The target is TeaD, a TRAP-T-associated universal stress protein from Eubacteriales, and the binder is a nanobody. The site centers on a target strand flanked by helices and loops.

Target sequence, possibly a single domain: MYKKALIALDGSAPSFRAVEAAIKMTGSIGEISLIYVVNLPHVNAPADGQIMDFFPPQYYKELTKTAQEVLDKAEQMLAPYHKTTKIIESGPPAETILHIAEKDHYDLIIMGSRGLNSIQKLFLGSVSNKVLSLAQPAVLLVK

Starting nanobody: QVQLQESGGGLVQAGGSLRLSCAASGNYFLRFLMGWYRQAPGKEREFVAAIISIVNTKYADSVKGRFTISRDNAKNTVYLQMNSLKPEDTAVYYCASILLDYWGQGTQVTVSS

Structure prediction before any mutation:
């Protein structure tokens, strides 16, 4: 029995198959959180005194609208089986997933084996490969 | 279904400290672009501090070094630690989830000289 699972989504078909895998494991998972990580490379560099450039409401609303739609779809798929928590984070995807899993004490990570921009001929995307290599909890990669 | 509730405001002497809290409730929480704004009488609402990403926070120049924004994910709560308070910091302080255009009702901070 896994007490707390983190499902990482990016809107790709494999990420939604990760949700389907969690449904198949309904009796084996306690709590489920759904995470979408928005990668904002320009936010990773500190820029003192330029708060207005980081807070144009229209810019951030568009970036998070996709995240909300993906998470809402996953929540709807899981609703007959689990009450879920939806999380939107900003940062480098693999590092953010690993940090959240450790800090909030997840004992299972579920994710697609590849994301939206998979390189041809790779069976693992860069995010999933890094999470698998560095995670302390169990990782379920779904093709 | 996010609700924001501020607390921790009050009256304090110049040089003192206050810690504001913003509790978010519901089963949906946006972790980035959460922040604090303030509005003094007769002035426009101004930015104070925000959590931009898991690794990045931003502050208005007028509060840098004195105010610290932080969060407790387990409690779904964002904090504003305000140190070395000045009379110019007197305002109503608002917590905001900027992406959802949700604002708390505000908490009054008054700094006496």
């Amino acid at each position: 029995m896994y007490k707390k699972a983190l499902i990482a989504l990016d809107g790709s078909a494999p990420s939604f198959r990760a949700v389907e895998a969690a449904i198949k494991m309904t009796g084996s998972i306690g709590e489920i959180s759904l995470i979408y990580v928005v990668n904002l490379p320009h936010v990773n560099a500190p820029a003192d005194g330029q708060i207005m450039d980081f807070f144009p409401p229209q810019y951030y609303k568009e970036l998070t609208k996709t995240a909300q739609e993906v998470l809402d779809k996953a929540e709807q798929m899981l609703a007959p089986y689990h009450k879920t928590t939806k999380i939107i984070e900003s940062g480098p995807p693999a590092e953010t997933i690993l940090h959240i899993a450790e800090k909030d004490h997840y004992d299972l990570i579920i994710m697609g084996s590849r994301g939206l921009n998979s390189i041809q001929k790779l069976f693992l995307g860069s995010v999933s490969n890094k999470v698998l290599s560095l995670a302390q909890p169990a990782v379920l990669l779904v093709k | 279904q996010v609700q924001l509730q501020e607390s921790g405001g009050g009256l304090v002497q110049a040089g003192g400290s206050l810690r504001l809290s913003c509790a978010a409730s519901g089963n949906y929480f946006l972790r980035f672009l959460m922040g604090w704004y303030r509005q003094a009488p007769g002035k426009e609402r101004e930015f104070v501090a925000a959590i931009i990403s898991i690794v990045n926070t931003k502050y208005a120049d007028s509060v840098k070094g004195r105010f610290t924004i932080s969060r407790d994910n387990a409690k779904n709560t964002v904090y504003l630690q305000m140190n070395s308070l000045k009379p110019e910091d007197t305002a109503v302080y608002y917590c905001a989830s900027i992406l959802l255009d949700y604002w708390g009702q505000g908490t009054q901070v008054t700094v006496s000289s």

Numbering is sequential along each chain, with no antibody scheme, and all mutations are in the binder. Structures and binding outcomes are model predictions, so experiments might disagree.

The binder starts with CDR1 hydrogen-bonded backbone to backbone with target K86 and I88, and its R31 forms salt bridges to target E89 and D104. CDR2 meets target S90, H99 and I100, while CDR3 reaches target Y60. The starting design serves as the current lead.

How does Y to W at position 28 rate for binding? Neutral, the prediction says. This CDR1 ring keeps target Q68 and trades K86 for I88, suggesting that either aromatic fits. The current lead stays.

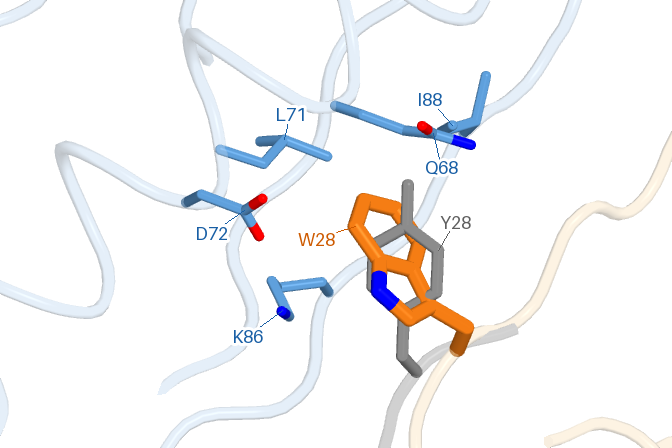
Y to W at position 28 near target Q68, K86 and I88, with the old side chain gray, the new orange and target residues blue. Dashes in these pictures mark polar contacts in a single prediction; only those that persist from model to model count as bonds in the text.

Can N to Q at position 27 with L to F at position 100 be ordered without losing binding? Yes, binding should hold steady. Either amide at CDR1 position 27 only grazes target K86, and neither CDR3 side chain at 100 finds a lasting contact. Neither mutation is kept.

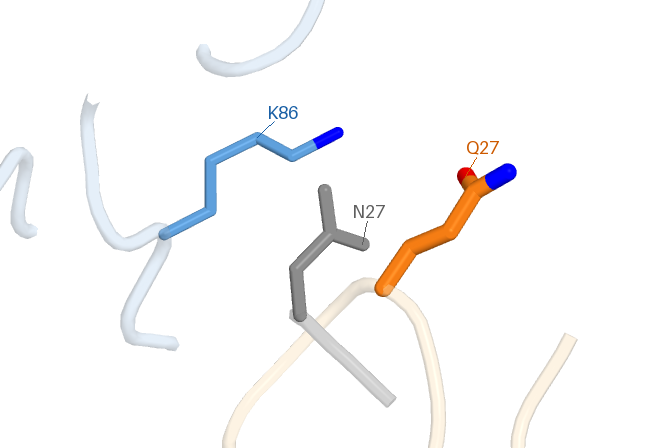
N to Q at position 27 beside target K86, with the old binder overlaid on the new pose.

Should N to E at position 27 bind worse than the current lead? No, about the same is expected. The glutamate forms a salt bridge with target K86 but sits near acidic D72 and E75, so attraction and repulsion may cancel. The current lead is unchanged.

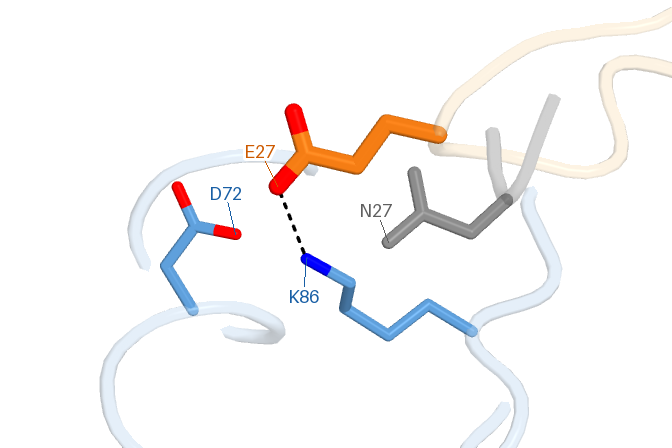
N to E at position 27 near target D72 and K86, with the old binder overlaid on the new pose.

Is it true that L to A at position 99 would impair recognition? No, predicted recognition improves greatly. The smaller CDR3 residue still touches target Y60, while binder Y28 gains target L71 and I88, and binder L100 gains T64. Trimming the side chain may let its neighbors settle closer in this setting. This candidate becomes the current lead.

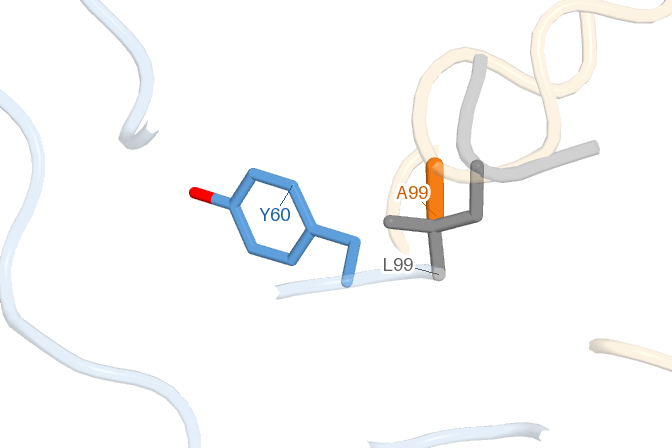
L to A at position 99 beside target Y60, with the old binder overlaid on the new pose.

Does binding improve with F to H at position 29, S to L at 53, Y to F at 59 and L to G at 100? No, predicted binding falls sharply. No reliable pose emerges. In the current lead, binder F29, S53 and L100 rest on target T85, S90 and T64 respectively, while Y59 has no stable contact. No single mutation can be blamed.

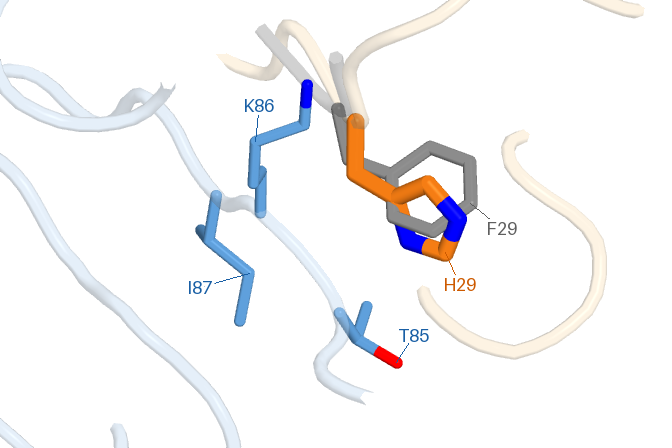
F to H at position 29, with target T85, K86 and I87.

Would Y to F at position 28, R to N at 31, I to Y at 54 and L to I at 100 make the binder better? Probably not; it looks far worse, and the model cannot place it with confidence. The mutations remove the hydroxyl that likely bonds binder Y28 to target D72 and the charge pairing R31 with target D104. They also reshape side chains facing target H99, I100 and T64. Any of these could matter.

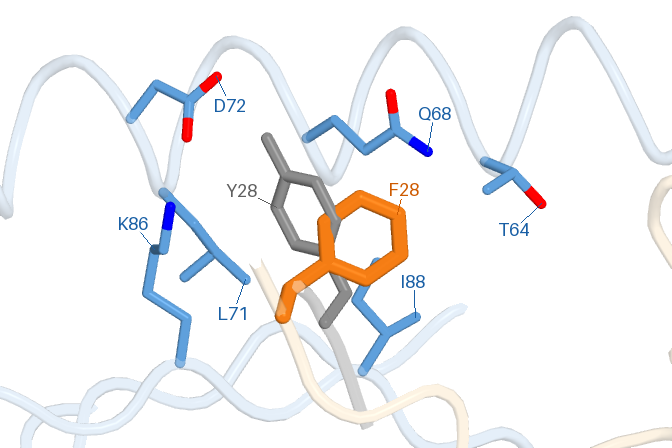
Y to F at position 28, with target Q68, L71, D72, K86 and I88.

How does I to V at position 54 with V to G at 55 rate? Harmful, most likely. In CDR2, V54 keeps target H99 and exchanges I100 for E89, while binder Y28 loses target Q68, L71 and D72. Position 55 has no steady contact either way, but glycine may loosen the loop. The pair is dropped.

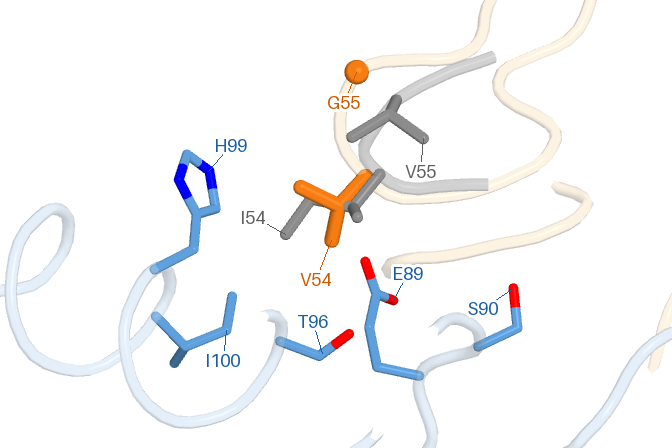
I to V at position 54 and V to G at 55, near target E89, H99 and I100.

Is it safe to order L to P at position 30 with L to R at 100? No, binding is predicted to drop steeply. No convincing pose remains. The leucines lie against target I88 and T64 respectively. Proline could distort CDR1's pairing with the strand, and arginine puts charge in place of nonpolar packing, but their effects cannot be separated.

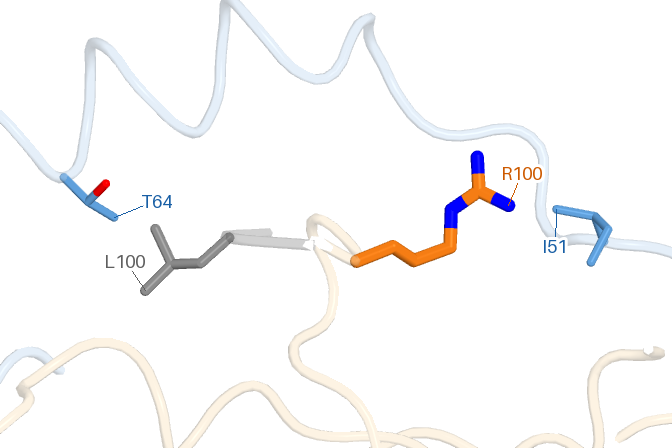
L to R at position 100 near target I51 and T64, with the candidate overlaid on the earlier pose.

Should I to V at position 54 alone bind worse? No, it should bind about the same. Valine retains target H99 and I100 and adds E89 and T96. That points to G55, alone or in combination, as the trouble in the earlier pair. The current lead stays.

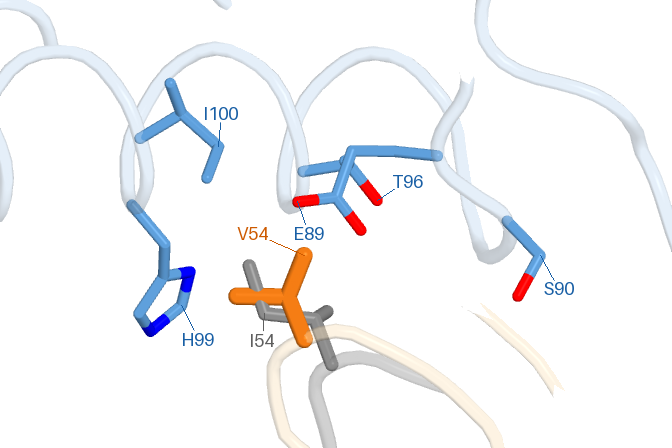
I to V at position 54 among target E89, T96, H99 and I100.

Is it true that S to I at position 53 would impair recognition? True, according to the prediction. Both CDR2 side chains touch target S90, but despite gains elsewhere, binder F32 loses target V38 and binder L100 loses T64. The branched bulk may nudge the other loops out of place. Serine stays.

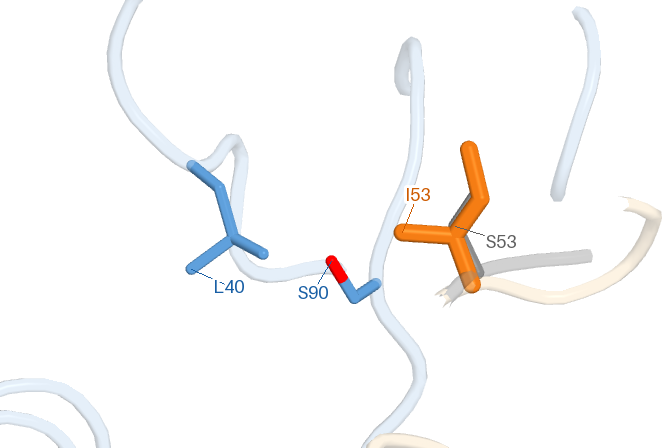
S to I at position 53 near target L40 and S90.

Does binding improve with F to Q at position 29, K to R at 58, A to L at 99 and L to F at 100? Yes, modelled binding improves. Binder Q29 preserves the backbone bonds to target K86 and I88. Where lysine only brushed target M52, R58 in CDR2 hydrogen-bonds to the backbone of target A45. Binder L99 adds target P57 and K61, and F100 also gains K61.

Credit cannot be divided, but leucine's return suggests that the preferred size at 99 depends on its surroundings. All four mutations enter the current lead.

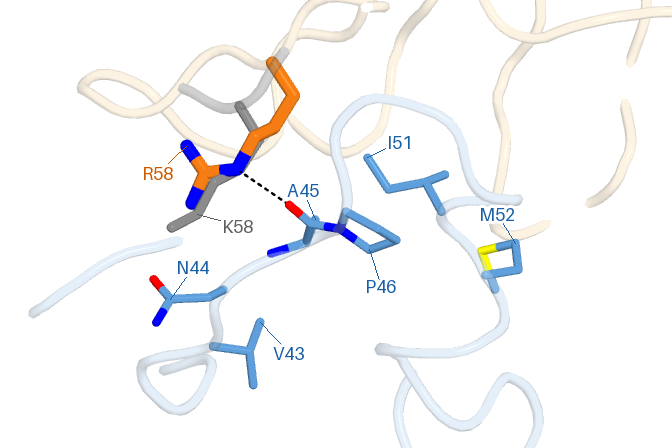
K to R at position 58 near target V43, A45, I51 and M52.

Would L to M at position 33 with I to V at 54 make the binder better? Probably not; it looks worse. In CDR1, M33 meets target F55 as leucine does, but V54 loses target E89 and I100, and binder L99 loses K61. Valine's earlier neutrality casts suspicion on the flexible methionine, though the background has changed. Neither is kept.

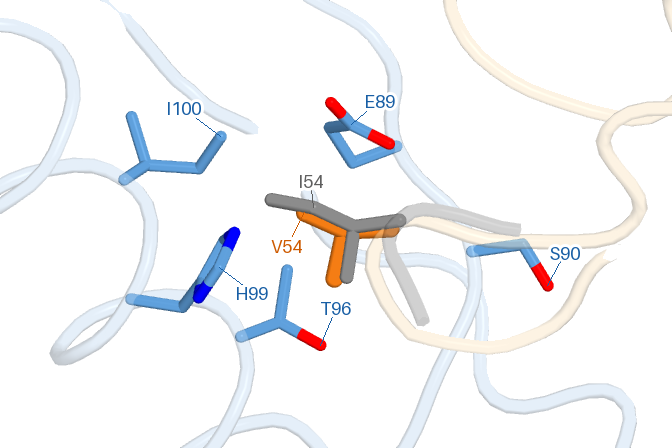
I to V at position 54 near target E89, H99 and I100.

How do R to I at position 31, I to F at 54, N to R at 56 and F to L at 100 rate together? Very harmful, most likely. The pose moves, and I31 lacks arginine's salt bridge to target D104 and backbone bond to I88. Binder F54 loses target E89 and I100, R56 merely skims H42, and L100 scarcely reaches T64. Weaker strand pairing is a plausible cause, though no mutation is isolated.

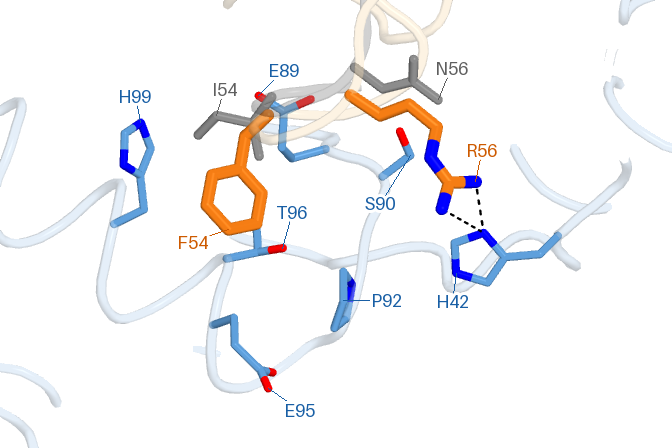
I to F at position 54 and N to R at 56, near target H42, T96 and H99.

Can N to Q at position 27, F to M at 32, I to L at 52 and L to V at 99 be ordered without losing binding? No, binding likely drops. Binder Q27 stays peripheral, and M32 swaps target L40 for V38. Binder L52 gains a backbone bond to target S90 but loses I51 and F55, while V99 keeps only Y60. The lost packing may outweigh the gains, and the current lead stands.

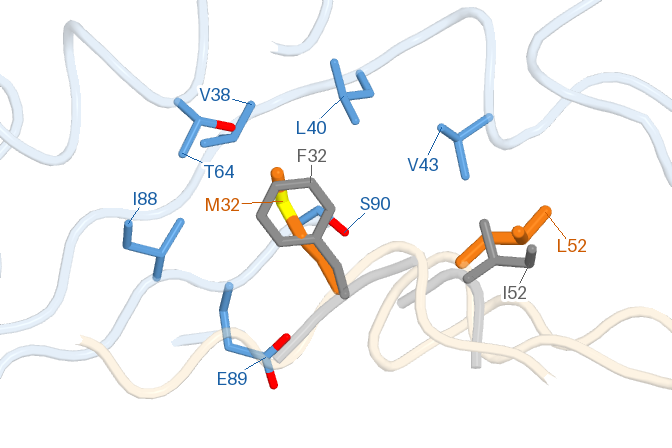
F to M at position 32 and I to L at 52, near target V38, L40 and S90.

Should F to G at position 32 with I to V at 54 bind worse? No, it is predicted to bind better. Binder position 32 gives up its ring's packing on target L40, I88, E89 and S90 and gains a backbone hydrogen bond to E89. The pose shifts, V54 trades target E89 for T96, and binder L99 reaches V38 and T64. Removing the ring may allow a closer approach, although glycine is not tested alone. Both mutations join the current lead.

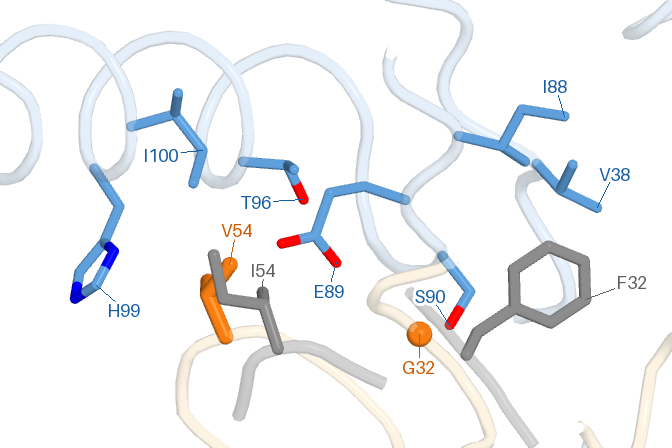
F to G at position 32 and I to V at 54, near target V38, E89, T96, H99 and I100.

Is it true that G to L at position 32 with Y to R at 102 would impair recognition? True, and the predicted loss is large. Leucine presses on target I88, E89 and S90, but the backbone bond to E89 disappears, as does binder R31's bond to I88. In CDR3, R102 loses tyrosine's faint contact with target Q68. Bulk at 32 may pry the backbones apart, though arginine could contribute. The pair is dropped.

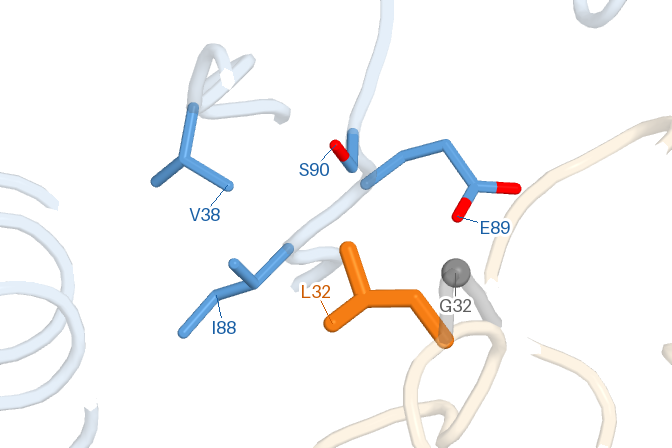
G to L at position 32 beside target V38, I88, E89 and S90.

Does binding improve with L to F at position 33, I to Y at 52, R to K at 58 and L to G at 99? No, predicted binding declines sharply. Both new rings reach target I51, which binder F47 loses. Binder K58 moves from target A45 to G49, and G99 gives up firm packing on V38, Y60 and T64. Crowding and a hollow at 99 may both play a part.

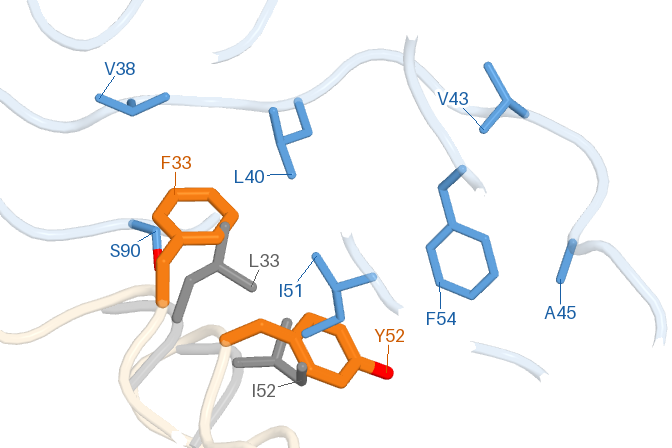
L to F at position 33 and I to Y at 52, near target V38, L40, I51 and S90.

The best design overall carries F to Q at position 29, F to G at 32, I to V at 54, K to R at 58 and L to F at 100. It is predicted to bind far better than the start, with a confidently modelled interface.

Final sequence: QVQLQESGGGLVQAGGSLRLSCAASGNYQLRGLMGWYRQAPGKEREFVAAIISVVNTRYADSVKGRFTISRDNAKNTVYLQMNSLKPEDTAVYYCASILFDYWGQGTQVTVSS

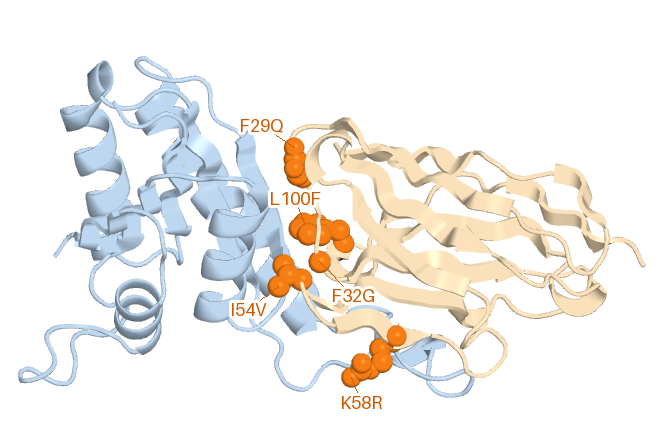
The final complex, with the target pale blue, the binder pale orange and side chains that differ from the start as orange spheres.

The predictions favor a binder that pairs closely with target K86 through S90, using the backbone of its positions 29, 31 to 33 and 52. Around that pairing, they favor an aromatic at binder position 28 for target Q68, L71 and I88, leucines at 30 and 33 for target I88 and L40, and arginine at 31 for target D104. Glycine at 32 works alongside valine at 54, which rests on target T96, H99 and I100. Arginine at 58 reaches target A45, while L99 and F100 cover target V38, Y60, T64 and Q68, though alanine at 99 suits an earlier background.

The clearest thing to avoid is isoleucine at binder position 53. With less certainty, because they come in combinations, the predictions also disfavor proline at 30, losing R31, refilling position 32, replacing L33 or I52, and glycine at 55 or 99.